Student: The target is a viral A-type inclusion protein from Zhouia, or possibly one domain of it: MKTIKTAFSLFALLLMISCGNDNSKQEVFDSLKKEVLKVHDEVMPKMGKINTLITELDSKIDTTEMGKSYEKAKQELEESHDMMMSWMKNFGDQFGGTIAKDSLDKKIQLLEQEDIKVNDLKEKINSSIKNAEDLLGNQ

The starting design is a 79-residue minibinder: MNALAEFFLDRLEAIAEKYGIEDELEKLIEKYEKIFEKQGPKNDKEEFKIFIKMWQSLAKLVKKKLASGGGKSSKKSKQ

Computed backbone of the complex, before any changes:
Amino acid sequence: MKTIKTAFSLFALLLMISCGNDNSKQEVFDSLKKEVLKVHDEVMPKMGKINTLITELDSKIDTTEMGKSYEKAKQELEESHDMMMSWMKNFGDQFGGTIAKDSLDKKIQLLEQEDIKVNDLKEKINSSIKNAEDLLGNQ
Amino acid sequence: MNALAEFFLDRLEAIAEKYGIEDELEKLIEKYEKIFEKQGPKNDKEEFKIFIKMWQSLAKLVKKKLASGGGKSSKKSKQ
């Protein structure tokens, strides 16, 4: 949208001469945040499948051993659903909006931990889906 | 707006910008705002279920955009 690029290009050249470390930390933060969000965005399409599988499993739950297996698979899918919701709320709270410059080192450290958490969440979601699909595919 | 909704809308906007479907997203958001006016979610869990449906709708819009060969079919109006 903005067309002030020519003036900012000249201005950016002058700032590069007096360059400081603060800009590089913002770039590291932005890059890490983007990588974590990429994992989230790749997993989100699977959340619709979770809801479909929960509905199907629910129709098969009974007191038999197989019915109890369906109930356990449903519970694991519900946990996956709730974990993604909680992850999104916590991520928005911690990393939403503008990050104060003097907080960047801490926020970068937290993002590195979040990368581990979002990949663990991905594995949890994938495993709960596969287990439910295996049970429902009369395997 | 709560943190779940802010995060979610930021992701929808980022995806819409990436694929050039901002207008389609605006219509999608308007649709779901009407749904919320009639019967808003009772809690965060029900709100998240609605967000998942919105995400599925956005994914269909992205798929449609990609299938139309890049979306450069402008209509030169008749004159």

Where do they meet?

Tutor: On a helical patch of the target, where L37, M44, M47, M84, M85, W87, M88 and F91 offer a greasy surface, accompanied by H40, P45, H81 and the charged D41, D82, K89 and D93. The binder covers it with helices 1 and 3. Every structure and binding effect here is inferred by computation, not observed.

Student: In helix 1, binder F7 lies against target L37, H40, W87, M88, F91 and G92. In helix 3, binder K45 forms a salt bridge with target D82. Does F7->S with K45->Y compromise binding relative to the start?

Tutor: Yes, severely, by prediction. No reliable pose emerges. Losing both a large hydrophobic ring and a charge pair could explain that.

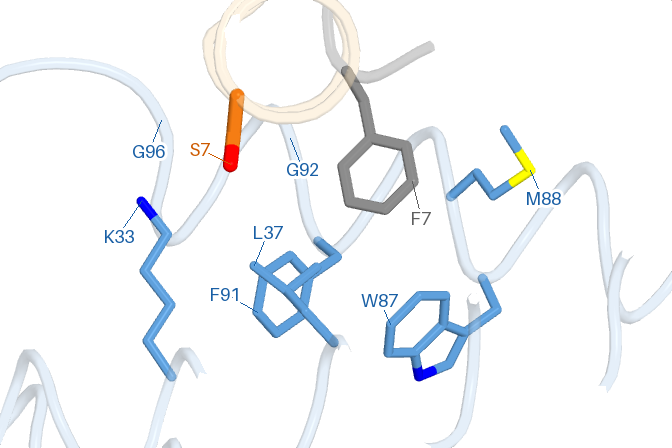
F7->S laid onto the starting pose near target L37, W87 and F91, with old side chains gray, new ones orange and target residues blue. Each close-up shows one of several predicted models, with close polar atoms joined by dashes; the discussion ignores those that don't recur across predictions.

Student: In helix 3, binder W55 touches target H40, D41 and M44, while A59 has no steady contact. Does the W55->F, A59->V mutant show enhanced affinity over the start?

Tutor: Yes, predicted affinity is enhanced, making this the current lead. F55 keeps target D41 and M44 and trades H40 for P45, which V59 also reaches. Binder I15 gains target D41, and binder D44 and F48 add packing against target K89 and M44, respectively. A smaller ring and a larger aliphatic neighbor may fit more snugly together, though their shares can't be separated.

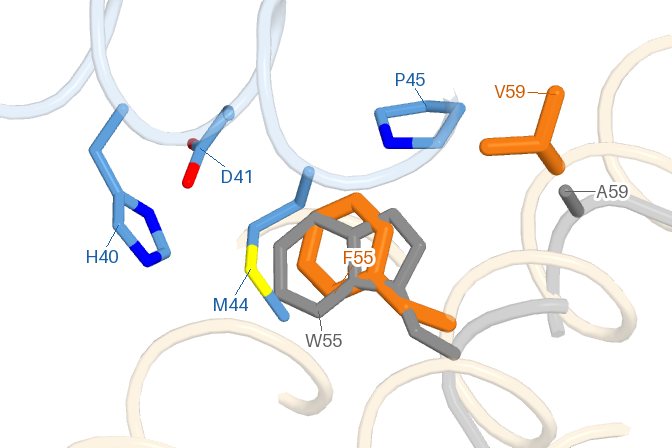
W55->F and A59->V beside target H40, D41, M44 and P45.

Student: In helix 1, binder L4 rests on target M85, M88 and K89, and R11 touches target L37 and pairs with D41. I'm worried L4->Y with R11->K might wreck binding. Should I be?

Tutor: Yes, binding is predicted to worsen sharply, with no dependable pose. Tyrosine may be too bulky, or lysine may replace arginine's broad charged group poorly.

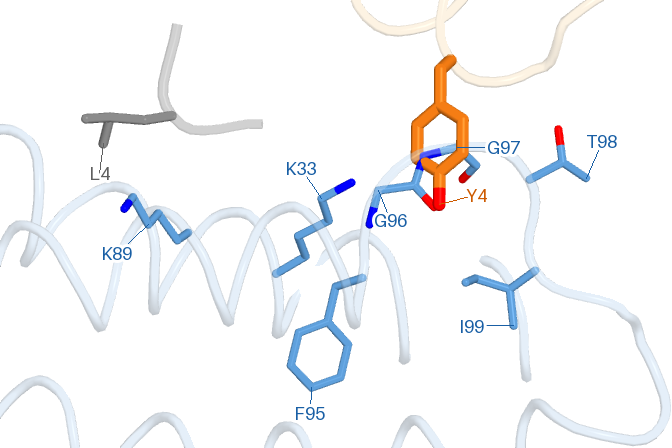
L4->Y laid onto the lead's pose near target K89, F95 and G96.

Student: Binder A3 in helix 1 only grazes target K89 and D93, and S57 in helix 3 has no steady partner. Does binding get worse or better with A3->I and S57->D?

Tutor: Better, the predictions say, so both carry forward into the current lead. I3 packs against target K89, G92 and D93, while D57 stays off the interface. The larger hydrophobic side chain plausibly covers more of the site's edge, but D57 could help indirectly.

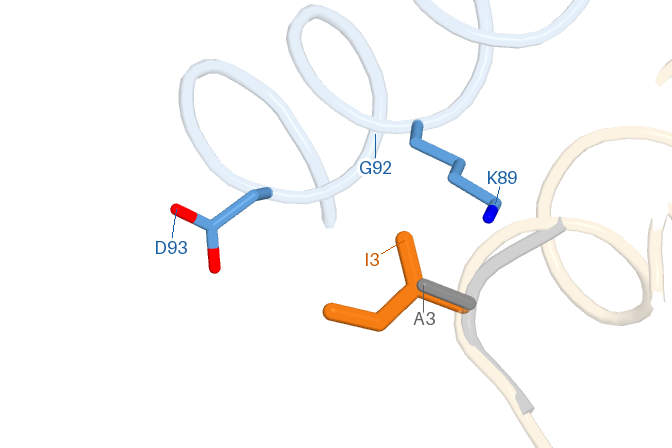
A3->I beside target K89, G92 and D93.

Student: In helix 3, binder F51 brushes target M44, and Q56 rests on target P45 and hydrogen-bonds to its backbone. Does F51->W with Q56->E compromise binding relative to the current lead?

Tutor: Yes, predicted binding weakens. W51 holds no steady contact, E56 merely skims target P45, G48 and K49, and the binder's own K49 leaves target H81. Glutamate cannot donate a hydrogen bond as glutamine does, which may account for part of the loss.

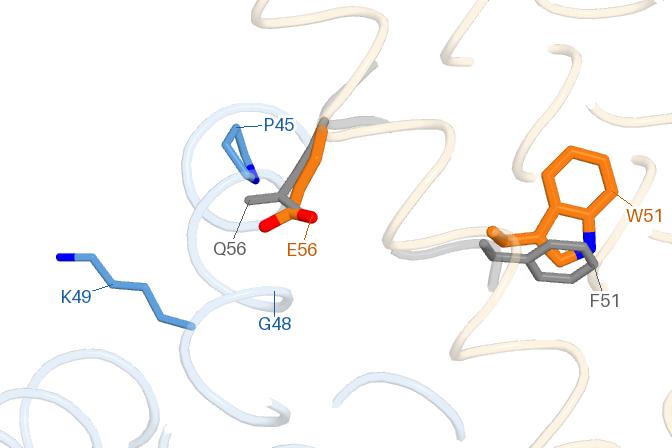
Q56->E and F51->W, with target P45, G48 and K49.

Student: Binder L4 sits on target M85, M88 and K89, and I52 in helix 3 on target M47. Does the L4->N, I52->L mutant show enhanced affinity?

Tutor: No, predicted affinity is greatly diminished. L52 touches target M44 and M47, but N4 has no steady partner. Binder I3 loses target K89, F55 loses D41, and Q56 loses its hydrogen bond. Polar asparagine probably suits the methionines poorly, though L52 may also disturb the fit.

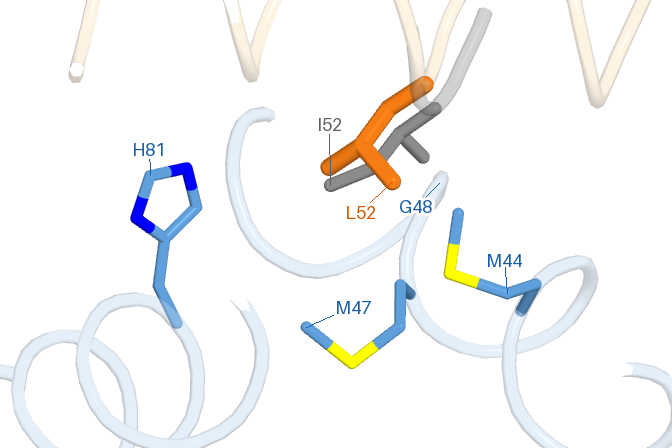
I52->L near target M44, M47 and H81.

Student: Binder K45 pairs with target D82, and I52 touches target M47. Should I worry that K45->S with I52->Y might wreck binding?

Tutor: Yes, the modelled loss is large. S45 drops the salt bridge. Y52 reaches target M44, M85 and M88 and hydrogen-bonds to H81, but the binder shifts: I3 leaves target K89 and G92 for G96, and L4 loses M85. The big ring may gain its contacts by displacing the rest of the interface.

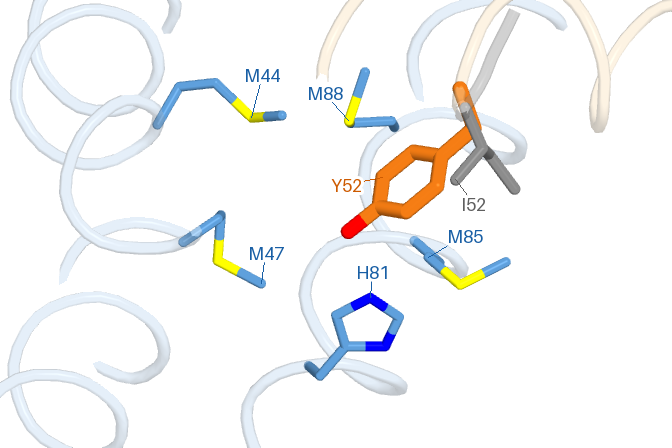
I52->Y near target M44, H81 and M88, with the old binder laid onto the new pose.

Student: Binder F7 contacts target L37, H40, W87, M88 and F91, and Q56 bonds to target P45. Is binding worse or better with F7->H and Q56->L?

Tutor: Most likely much worse, as the prediction finds no convincing pose. Histidine is smaller and more polar than phenylalanine, and leucine's side chain cannot hydrogen-bond. Either could matter.

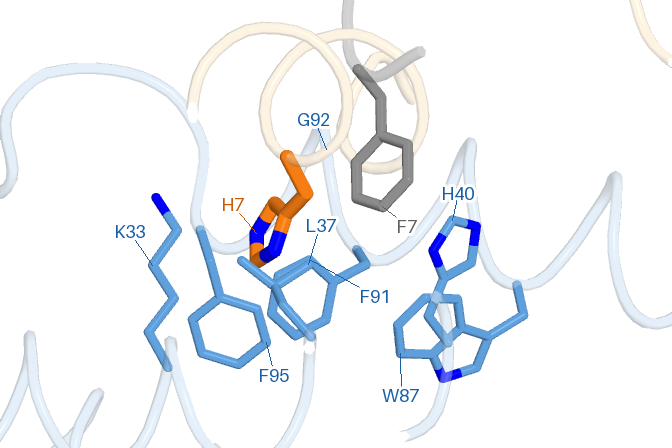
F7->H laid onto the lead's pose near target L37, W87 and F91.

Student: Binder I52 touches target M47, and F55 covers target D41, M44 and P45. Does I52->A with F55->V compromise binding?

Tutor: Yes, the prediction is far poorer and the placement uncertain. Shrinking two side chains a helical turn apart probably leaves a gap over the methionines.

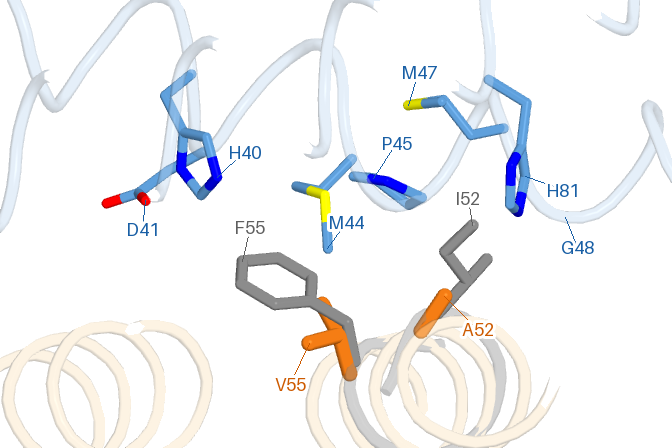
F55->V and I52->A laid onto the lead's pose near target M44, P45 and M47.

Student: Binder F48 in helix 3 nestles among target M44, M47, H81, M84, M85 and M88, while F55 lies on D41, M44 and P45. Does the F48->Y, F55->Y mutant show enhanced affinity?

Tutor: No, computed affinity falls steeply, without a trustworthy pose. Each ring gains only a hydroxyl, but burying one takes room and a hydrogen-bond partner. The methionine pocket may offer neither, although Y55 could be responsible too.

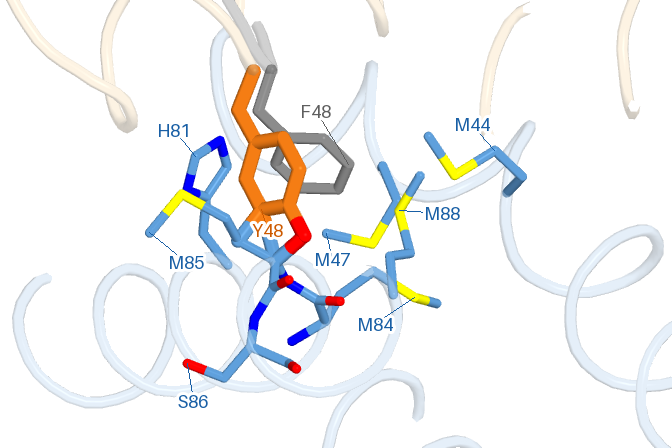
F48->Y among target M47, H81, M84 and M85.

Student: Binder K38 in helix 2 has no steady target contact, and K49 in helix 3 leans on target H81. Should I be worried about K38->A with K49->N?

Tutor: Yes, binding is predicted to worsen. A38 stays off the interface, N49 hydrogen-bonds to target N51 and H81, and binder K45 and I52 pick up target H81 and M44, respectively. These added contacts don't explain the decline.

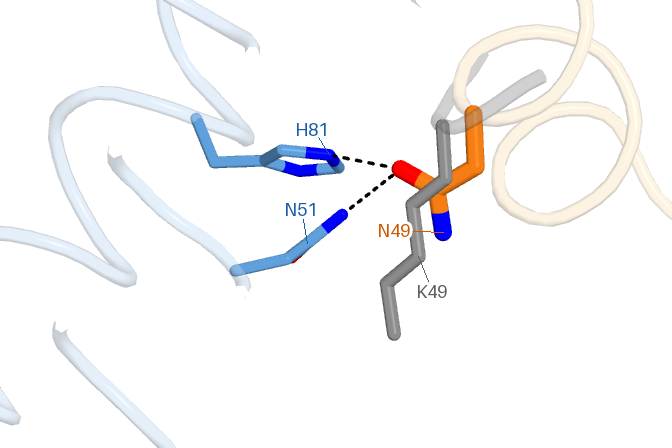
K49->N beside target N51 and H81.

Student: In helix 1, binder F8 packs against target M44 and M88, and R11 meets target L37 and D41. Does binding get worse or better with F8->L and R11->Y?

Tutor: Far worse, by prediction, with no settled pose. Tyrosine cannot form the salt bridge, and leucine may cover the methionines less fully.

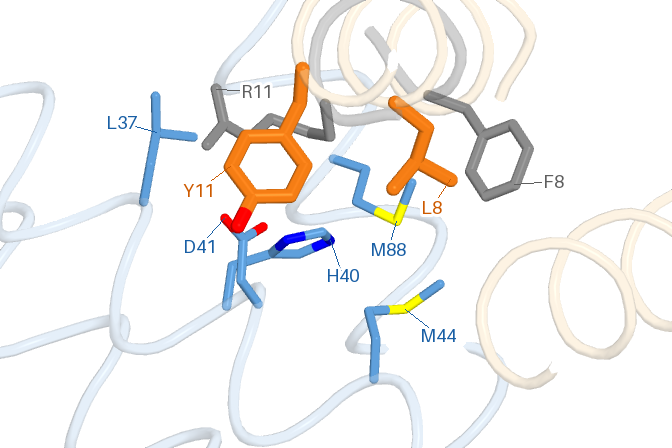
R11->Y and F8->L laid onto the lead's pose near target L37, D41, M44 and M88.

Student: Binder K49 rests on target H81, while L66 in helix 3 has no steady contact. Does K49->N with L66->I compromise binding?

Tutor: Yes, modelled binding is weaker. N49 again bonds to target N51 and H81, I66 remains off the interface, and binder L4 loses target M85. Two setbacks sharing K49->N suggest that lysine's length or charge is worth more here than those hydrogen bonds.

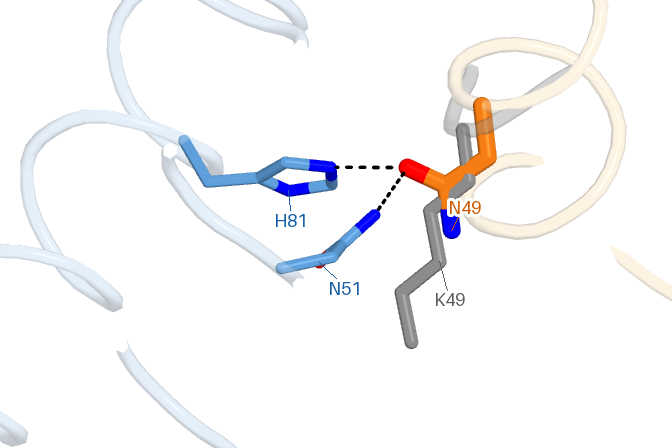
K49->N with target N51 and H81.

Student: Binder F8 touches target M44 and M88, and F55 touches target D41, M44 and P45. Does the F8->W, F55->L mutant show enhanced affinity?

Tutor: No, it is predicted to be much diminished, and no pose is credible. Both positions border target M44, where tryptophan may crowd the fit and leucine may underfill it.

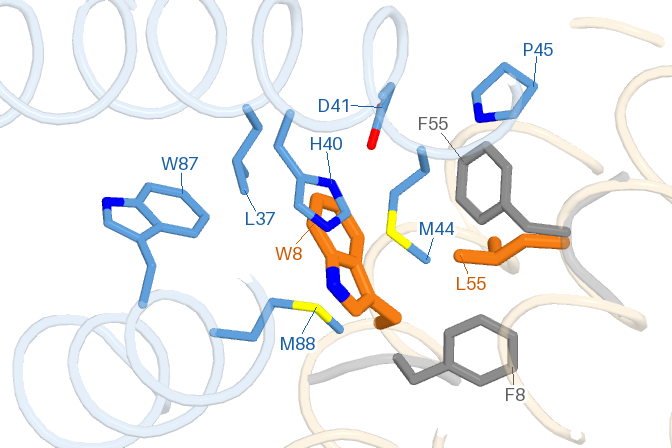
F8->W and F55->L laid onto the lead's pose near target H40, M44 and M88.

Student: Binder L4 and F7 share target M88, with L4 also on M85 and K89, and F7 on L37, H40, W87 and F91. Might L4->F with F7->K wreck binding?

Tutor: Yes, a large drop is predicted, with no clear pose. Lysine would bring a charge into a mostly hydrophobic pocket, and a ring may overfill position 4.

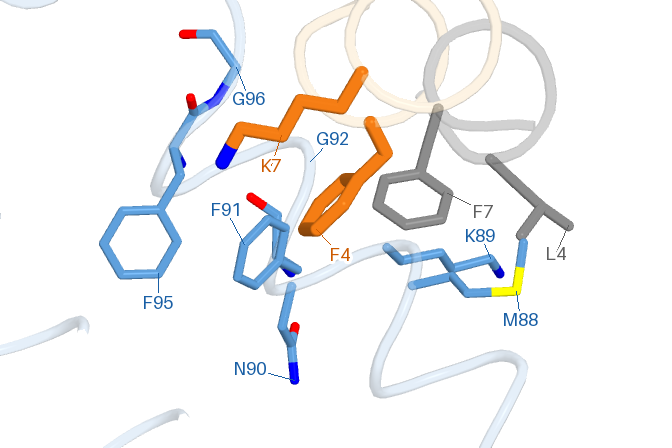
F7->K and L4->F laid onto the lead's pose near target M88, K89 and F91.

Student: Binder F7 sits by target W87 and F91, and F48 in the target's methionine cluster. Is binding worse or better with F7->V and F48->M?

Tutor: Most likely far worse, since the modelled binder finds no firm position. Both replacements are hydrophobic, which suggests that size and ring shape matter at one or both sites.

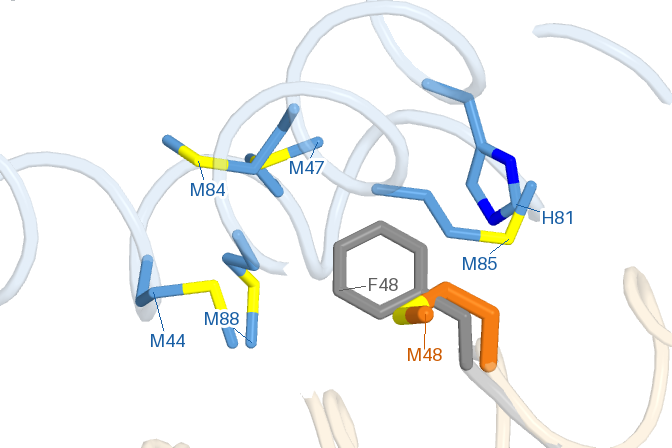
F48->M laid onto the lead's pose among target M47, M84 and M85.

Student: Binder F7 contacts target L37, H40, W87, M88 and F91, and K45 pairs with target D82. Does F7->Q with K45->R compromise binding?

Tutor: Yes, heavily, according to the prediction, and the pose is unresolved. Arginine keeps the positive charge, so polar glutamine is the likelier cause, though neither is tried alone.

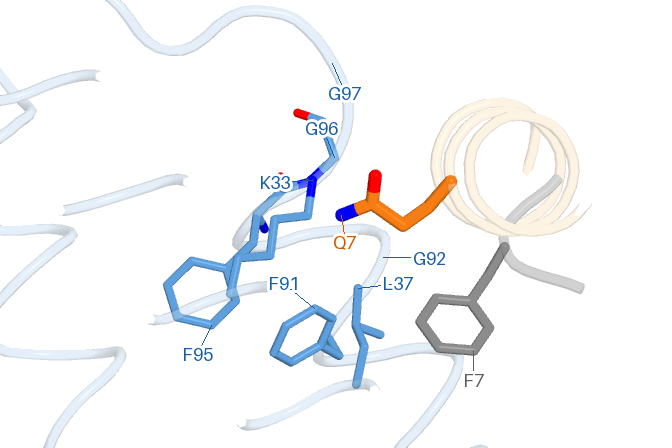
F7->Q laid onto the lead's pose near target L37, F91 and G92.

Student: Which design comes out best?

Tutor: The one carrying A3->I, W55->F, S57->D and A59->V. It is predicted to bind far better than the start, with a confidently modelled interface: MNILAEFFLDRLEAIAEKYGIEDELEKLIEKYEKIFEKQGPKNDKEEFKIFIKMFQDLVKLVKKKLASGGGKSSKKSKQ

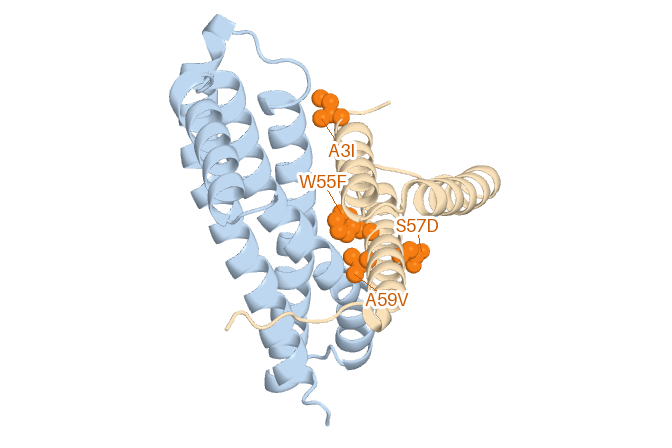
The final complex, with the target pale blue, the binder pale orange and the changed side chains as orange spheres.

Student: So what does this target want from a binder?

Tutor: The predictions favor a close-fitting hydrophobic center: binder F7 by target W87 and F91, F48 among the methionines, F8 and F55 around target M44, and the aliphatic L4 and I52 alongside. At the edges, they favor I3 against target K89, G92 and D93, and V59 against P45.

They also favor keeping salt bridges from binder R11, D44 and K45 to target D41, K89 and D82, respectively, along with binder K49 on target H81 and Q56 donating a hydrogen bond to the backbone of target P45.

They disfavor polar or smaller replacements in the center, rings at binder positions 4 and 52, and added hydroxyls on F48 and F55. Because the substitutions come in pairs, each single-position preference remains an inference.